The target is the protein-export chaperone SecB from Neisseriales.

Target sequence: MKIKLIRTFAEEFSLSSLNEDLERDEISFTTFTAASSFSPSRFFIGFNLTLRIEEQNQFAVKYLAEFESDSEATPEVLENNSFVQVNAPAIAYPFLRAFIATIMLNAGYEPPMLPAVNFQALYQKRVSSKNKDNT

Starting minibinder sequence: DDDDDDDYEYAARIKVDGDTIDLYIYYDDDDDIATAYFDYDGDELIATYNVRDETLRVRDSDDDEVDIPATLEIPIIYLILRKVRRDR

Structure prediction before any mutation:
Amino acid sequence: MKIKLIRTFAEEFSLSSLNEDLERDEISFTTFTAASSFSPSRFFIGFNLTLRIEEQNQFAVKYLAEFESDSEATPEVLENNSFVQVNAPAIAYPFLRAFIATIMLNAGYEPPMLPAVNFQALYQKRVSSKNKDNT
Amino acid sequence: DDDDDDDYEYAARIKVDGDTIDLYIYYDDDDDIATAYFDYDGDELIATYNVRDETLRVRDSDDDEVDIPATLEIPIIYLILRKVRRDR
Repeated sequence: MKIKLIRTFAEEFSLSSLNEDLERDEISFTTFTAASSFSPSRFFIGFNLTLRIEEQNQFAVKYLAEFESDSEATPEVLENNSFVQVNAPAIAYPFLRAFIATIMLNAGYEPPMLPAVNFQALYQKRVSSKNKDNT
Repeated sequence: DDDDDDDYEYAARIKVDGDTIDLYIYYDDDDDIATAYFDYDGDELIATYNVRDETLRVRDSDDDEVDIPATLEIPIIYLILRKVRRDR
């Protein structure tokens, strides 16, 4: 399988004030995949990230990367293919890091130091868990 | 003189894939090593981050090395690096 990055974009993002000193999550991070409804060979990798900024602010983003594949992006492929689950996030994540750093800097905040990530390890854990839970 | 357990400080609450994790961090600026303690998926885990070589290793209570998902690794290293920056 071959994949090509087409574009990245923030579907939505916000920087907002928090009014209370409530017990809130300092950081929240998830990833997901989605098929394109208009092209059978395209798919998205998505990141949902929320960061607490300087105690009283929160940054949130839903960041997407669109990929073209040389084959059909079926639900089975999206869930089980390593190019989708490892290579695509590995290509997209540096763009998310750069987006966040740029937004925070231009908004007058210290850019967060988001680390490099090994998406191969994440994929192997998902595959092992599903194989153990076959009922 | 090995009283490292007394130096852990509450660092943050994080949310990863529906799990809520309370993270405790100690940073040793002499060795440039940070250690994070947290409960995850029913286990007590200790993550050790070497700031100089940028490596994270995670061990369970039996001192066995384990893997954690990227969605947990990113928040942990982010909070470690923020503490290192504040303490320098």

All structures and effects on binding described here are computed predictions, not measurements.

## Trial 1: Positions 82 and 85

Could R82K+R85I weaken the interaction with the target?

Result: Unlikely; it is predicted to strengthen it, and this variant replaces the starting design as the parent. On the binder's helix, K82 keeps the salt bridge that arginine made with target E26. I85 gives up a salt bridge to target E110 and rests against target M113, a nonpolar partner suited to isoleucine. Neither change can be credited alone.

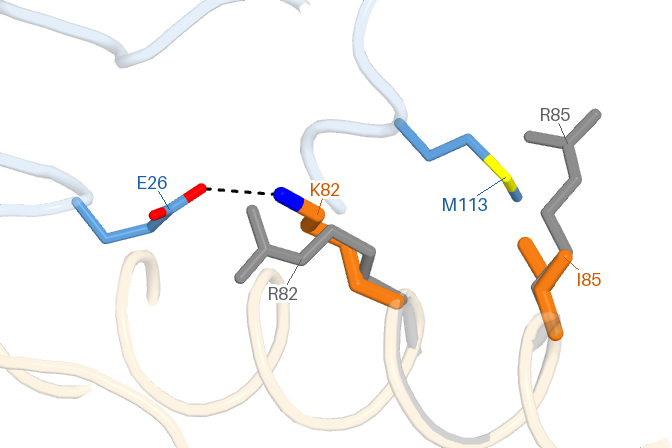
R82K+R85I near target E26 and M113, with the old binder laid onto the new pose, old side chains in gray, new ones in orange and target residues in blue. The close-ups each come from a single predicted structure, whose polar contacts are dashed; only those that persist from model to model count as bonds in the text.

## Trial 2: Positions 15, 69 and 77

Which tag fits K15N+P69Q+I77A: better, worse or tie?

Result: Worse, by prediction, so the parent stays. Binder N15 retains the backbone hydrogen bonds to target I27 and F29, while Q69 loses proline's faint contact with target R126. Binder A77 still meets target P115. Alanine offers that proline less nonpolar surface than isoleucine, but the contacts change too little to explain the decline.

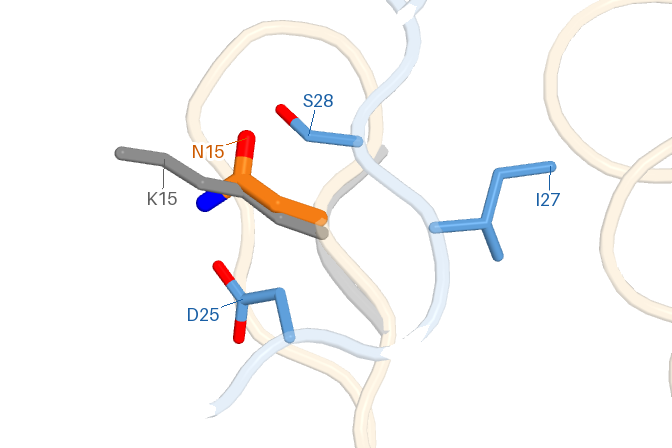
K15N beside target D25, I27 and S28.

## Trial 3: Position 85

Is this binder improved by I85K?

Result: It appears so in the prediction, and K85 is carried forward. Lysine keeps the contact with target M113 and restores a salt bridge to target E110. Its hydrocarbon stem and charged tip probably let it serve both neighbors. The binder's first strand also adjusts, which may contribute: Y10 and A12 engage target D25 and A11 meets target R24, while some contacts with target E26 and I27 lapse.

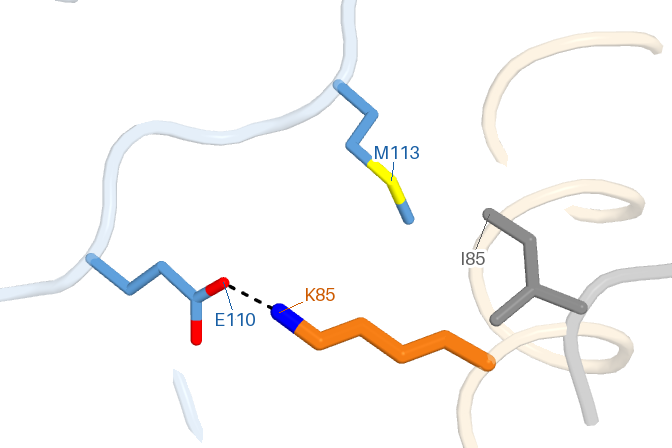
I85K with target E110 and M113.

## Trial 4: Positions 12 and 67

What does A12Q+D67W do to the binder's affinity for the target?

Result: It lowers the predicted affinity, and the parent is kept. Binder A12 lay against target D25, whereas Q12 only grazes E26. In a binder loop, W67 lies along target K125 and R126 and hydrogen-bonds to the L122 backbone, but forfeits aspartate's salt bridge to K125. Binder Y10 and A11 also lose contacts, so the losses may outweigh what tryptophan adds.

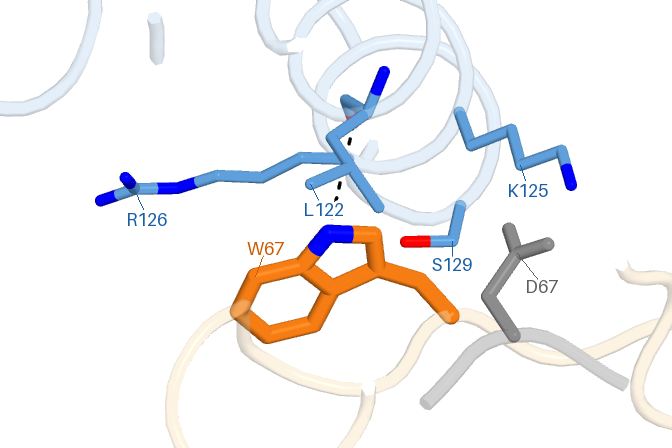
D67W among target L122, K125, R126 and S129.

## Trial 5: Position 15

Does K15G make the binder–target association less stable?

Result: No, modelled stability is about the same, and the parent retains K15. Glycine loses the salt bridge to target E26, but keeps backbone hydrogen bonds to target I27 and S28 and adds one to D25. This suggests that the backbone matters more here than the charge. Binder residues 10 to 12 lose contacts with target R24 and D25, perhaps offset by new ones from A12 and R13.

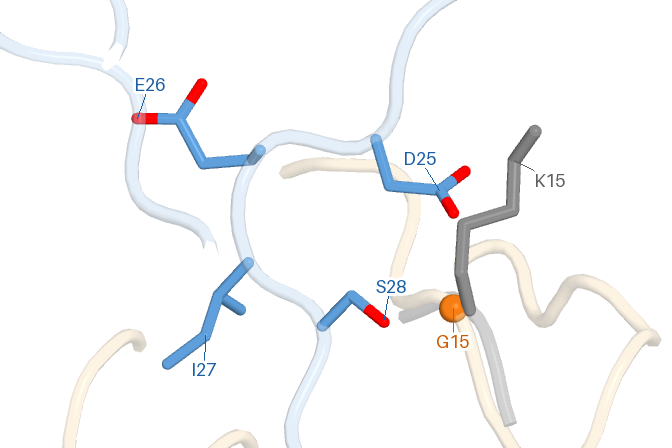
K15G alongside target D25, E26, I27 and S28.

## Trial 6: Position 11

True or false: with A11E, the binder no longer binds as well as the parent?

Result: False; it is predicted to bind about as well, and the change is not adopted. Binder E11 keeps alanine's contact with target R24 and adds a salt bridge. However, binder Y24 lets go of that same arginine, and binder D67 loses its packing against target K125. The new charge pair may simply replace other interactions.

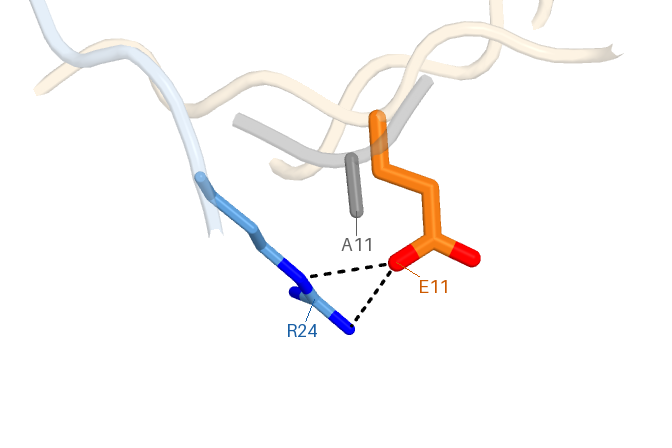
A11E next to target R24.

## Trial 7: Positions 14 and 85

Could I14T+K85F weaken the interaction with the target?

Result: Yes, it is expected to weaken it, so the parent stands. Binder T14 gains a hydrogen bond to the backbone of target I27, a residue isoleucine only brushed. F85 cannot form lysine's salt bridge with target E110 and also loses target M113, so being nonpolar does not guarantee that contact. The binder shifts on the target, and either change could be responsible.

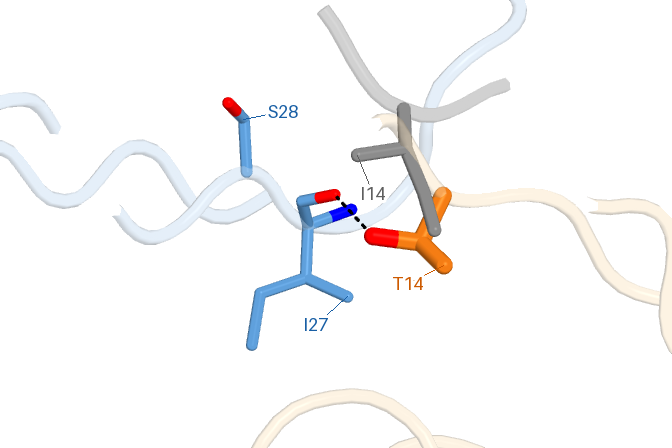
I14T with target I27 and S28.

## Trial 8: Positions 10, 24 and 73

Is the Y10V+Y24H+E73Q variant better, worse or a tie?

Result: Worse, by a large predicted margin, and it is dropped. Binder Y10 and Y24 lay against and hydrogen-bonded to target D25 and R24, respectively, while binder E73 skimmed target L122. None of the replacements holds a lasting contact. Losing the tyrosines' reach and hydroxyl groups is a plausible cause, though no change is tested separately.

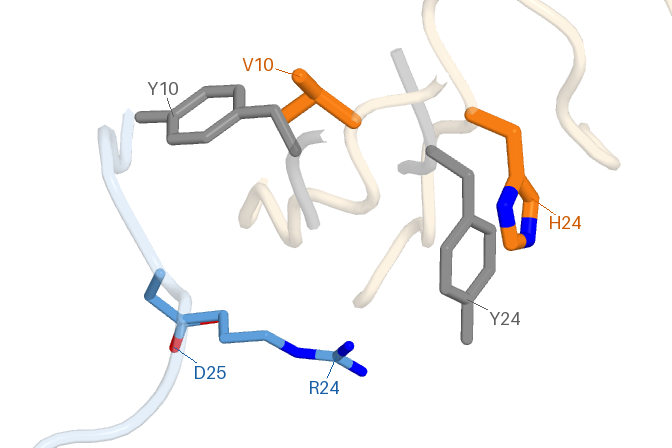
Y10V+Y24H near target R24 and D25.

## Trial 9: Positions 70 and 78

Is this binder improved by A70G+Y78K?

Result: It appears not; predicted binding worsens greatly, and the parent remains. The variant cannot be placed reliably on the target, so its contacts are unknown. In the parent, binder A70 touches target F119, and Y78 nestles among target I27, L51, P112 and L114 while hydrogen-bonding to the R52 backbone. Lysine would bring a charge into this nonpolar patch, and glycine may loosen the binder's helix.

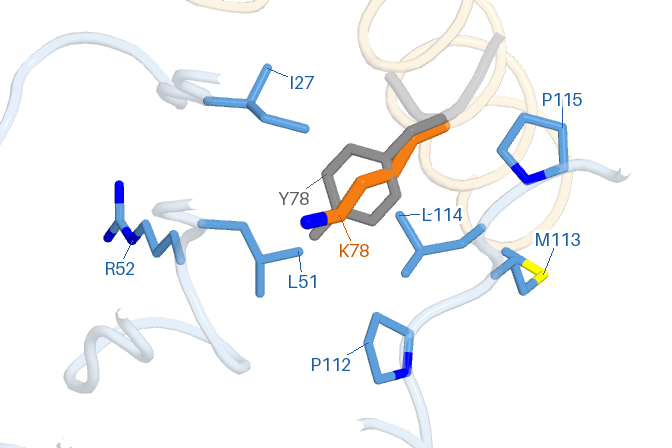
Y78K, with the variant laid onto the parent's pose, among target I27, L51, R52 and P112 to P115.

## Trial 10: Position 15

What does K15T do to the binder's affinity for the target?

Result: It lowers the computed affinity, so K15 stays. Threonine hydrogen-bonds to target D25 but loses both the salt bridge to target E26 and the backbone bonds to I27 and S28. Glycine kept those backbone bonds and was tolerated, so the likelier problem is that threonine's branched side chain disturbs the strand pairing. Binder A11 and Y24 also part from target R24.

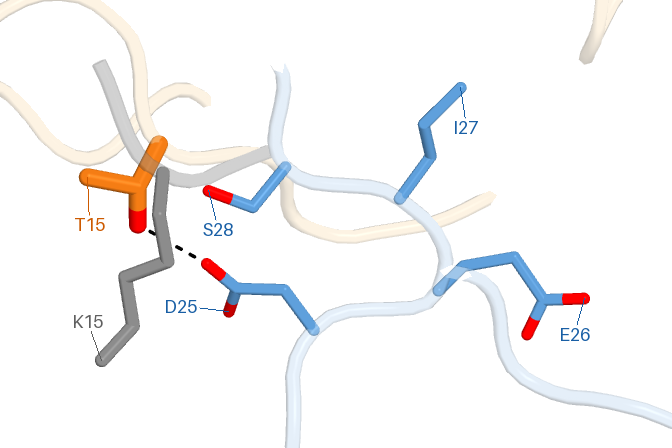
K15T beside target D25, E26, I27 and S28.

## Trial 11: Position 75

Does P75Y make the binder–target association less stable?

Result: Yes, the modelled association becomes less stable, and P75 is retained. This proline in the binder's helix sits against target I27 and F29. Tyrosine keeps both, reaches target S28 and hydrogen-bonds to the F29 backbone. Yet the binder moves, and its residues 10 to 12 lose contacts with target R24 and D25. The larger ring may fit only by displacing the binder.

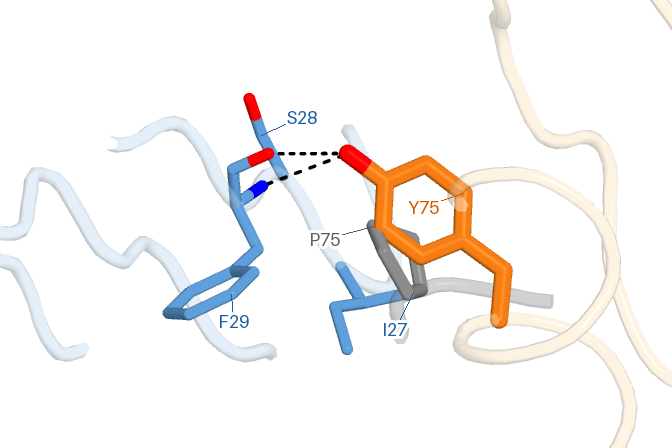
P75Y with target I27, S28 and F29.

## Trial 12: Positions 11, 12 and 17

True or false: with A11Y+A12L+D17E, the binder no longer binds as well as the parent?

Result: True; it is predicted to bind far less well, and the parent is unchanged. The binder's alanines fitted against target R24 and D25, but Y11 finds no stable partner and L12 scarcely reaches target E26. Binder position 17 stays marginal at target T30. Binder R13 and K15 lose backbone hydrogen bonds to target I27 and S28, suggesting that the added bulk disrupts strand pairing.

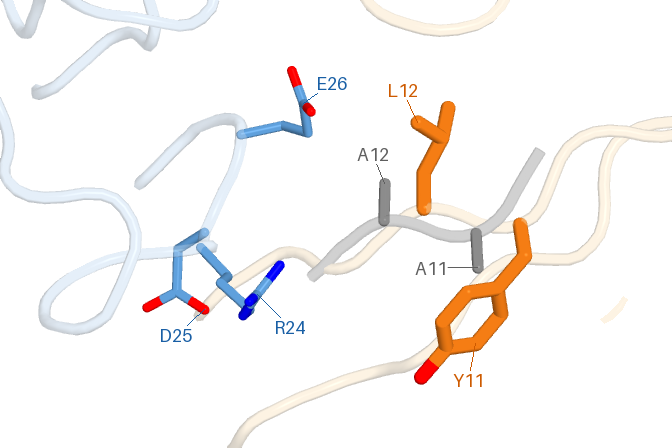
A11Y+A12L near target R24, D25 and E26.

## Trial 13: Positions 70 and 82

Could A70W+K82T weaken the interaction with the target?

Result: Unlikely; predicted binding stays similar, and neither change is kept. Binder W70 trades alanine's contact with target F119 for P89, A90 and Y93. Binder T82 loses the salt bridge that lysine makes with target D25 in this parent. A gain in packing may cancel a loss of charge pairing, or both effects may be small.

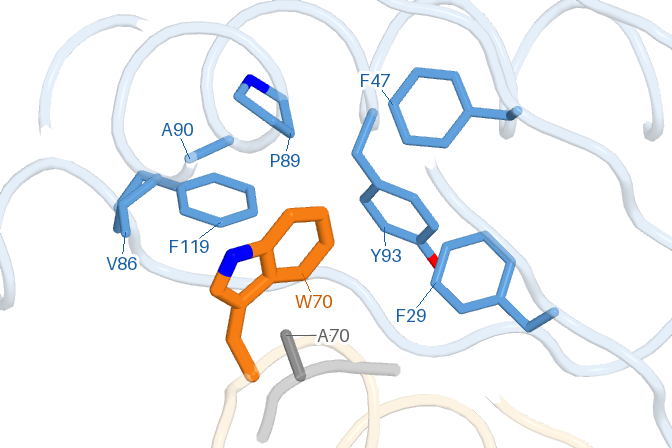
A70W amid target residues including P89, A90, Y93 and F119.

## Trial 14: Positions 17, 22 and 85

Which tag fits D17L+D22E+K85R: better, worse or tie?

Result: A predicted tie, which leaves the parent in place. Binder L17 makes fuller contact with target T30, and E22 preserves the salt bridge to target R24. Binder R85 still touches target M113 but lacks the bridge to E110, and binder D67 releases target K125. The new packing might compensate for these losses.

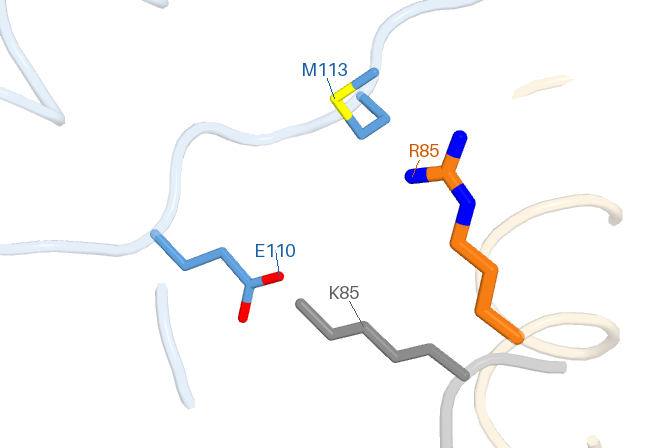
K85R with target E110 and M113.

## Trial 15: Positions 67, 71 and 73

Is this binder improved by D67A+T71N+E73Y?

Result: It appears so; computed binding improves, and this variant becomes the parent. Where binder E73 hardly reached target L122, Y73 lies against both V117 and L122, a nonpolar surface better suited to a ring than a carboxylate. Binder A67 touches target K125 without the salt bridge, and N71 only brushes target F29 and T30, where threonine pressed against both and T31. Y73 is the likeliest contributor, but it is not tested alone.

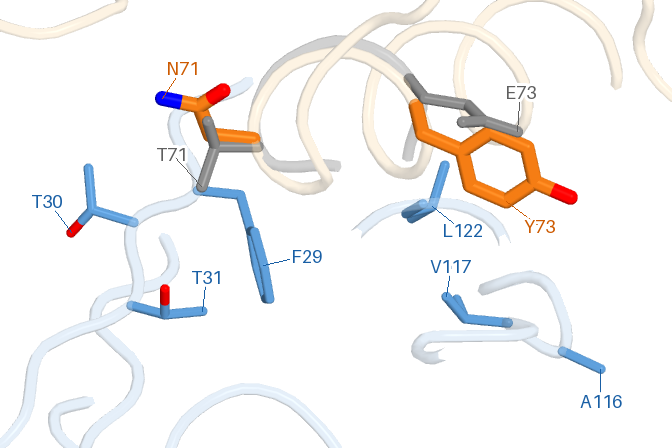
T71N+E73Y near target F29, T30, T31, A116, V117 and L122.

## Trial 16: Positions 7, 15 and 81

What does D7N+K15T+L81R do to the binder's affinity for the target?

Result: It lowers the predicted affinity, and the parent is kept. Binder position 7 has no persistent contact either way, and R81 keeps leucine's contact with target M113 while adding P115. Binder T15 again loses the salt bridge to target E26 and the backbone bonds to I27 and S28. Since K15T was harmful alone, it is the main suspect.

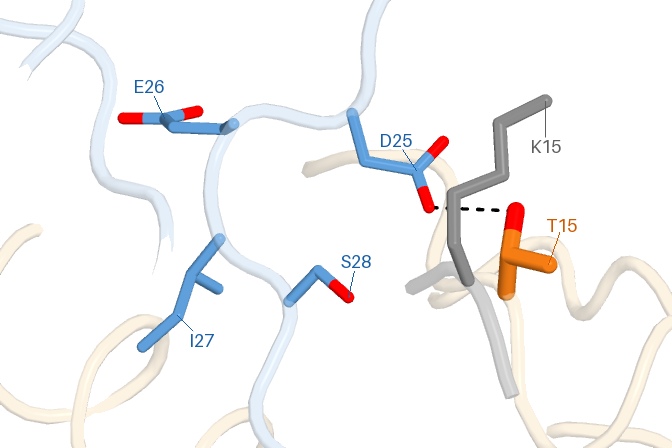
K15T alongside target D25, E26, I27 and S28.

## What does this target want from a binder?

The best design comes from trial 15. It carries D67A+T71N+E73Y+R82K+R85K relative to the start and is predicted to bind far better, with a confidently modelled interface.

Final sequence: DDDDDDDYEYAARIKVDGDTIDLYIYYDDDDDIATAYFDYDGDELIATYNVRDETLRVRDSDDDEVAIPANLYIPIIYLILKKVKRDR

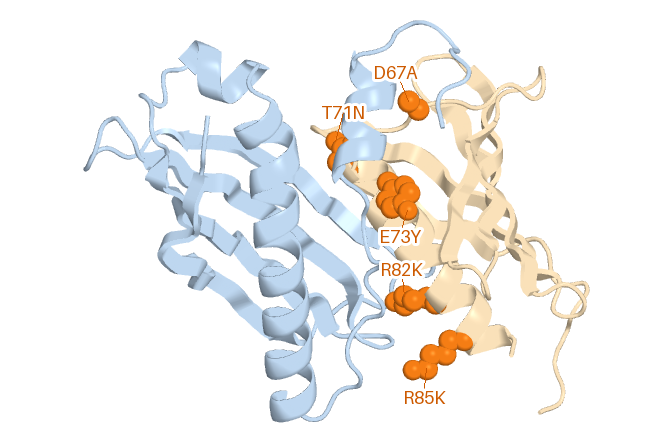
The final complex, with the target in pale blue, the binder in pale orange and side chains that differ from the start as orange spheres.

The predictions favor a binder strand that pairs with target D25 to S28 through the backbones of R13 and K15. Binder position 15 accepts lysine or glycine but suffers with threonine. Alanines suit binder positions 11 and 12, with glutamate tolerated at 11, while Y10 and an acidic residue at 22 supply polar partners for target D25 and R24.

They also favor a nonpolar helix face. Binder Y78 sits among target I27, L51, P112 and L114, binder I74 meets target F29, Y93, P115 and V117, and the binder's compact P75 rests on target I27 and F29. Binder Y73, I77, L79 and L81 extend this surface. Farther along, binder K82 pairs with target D25, and K85 reaches both target E110 and M113.

The predictions argue against tyrosine at binder position 75. On the less direct evidence of combined changes, they also disfavor bulk at 11 and 12, a charge at 78, phenylalanine at 85 and removal of the tyrosines at 10 and 24. A new local contact tends not to pay when it costs others across the interface.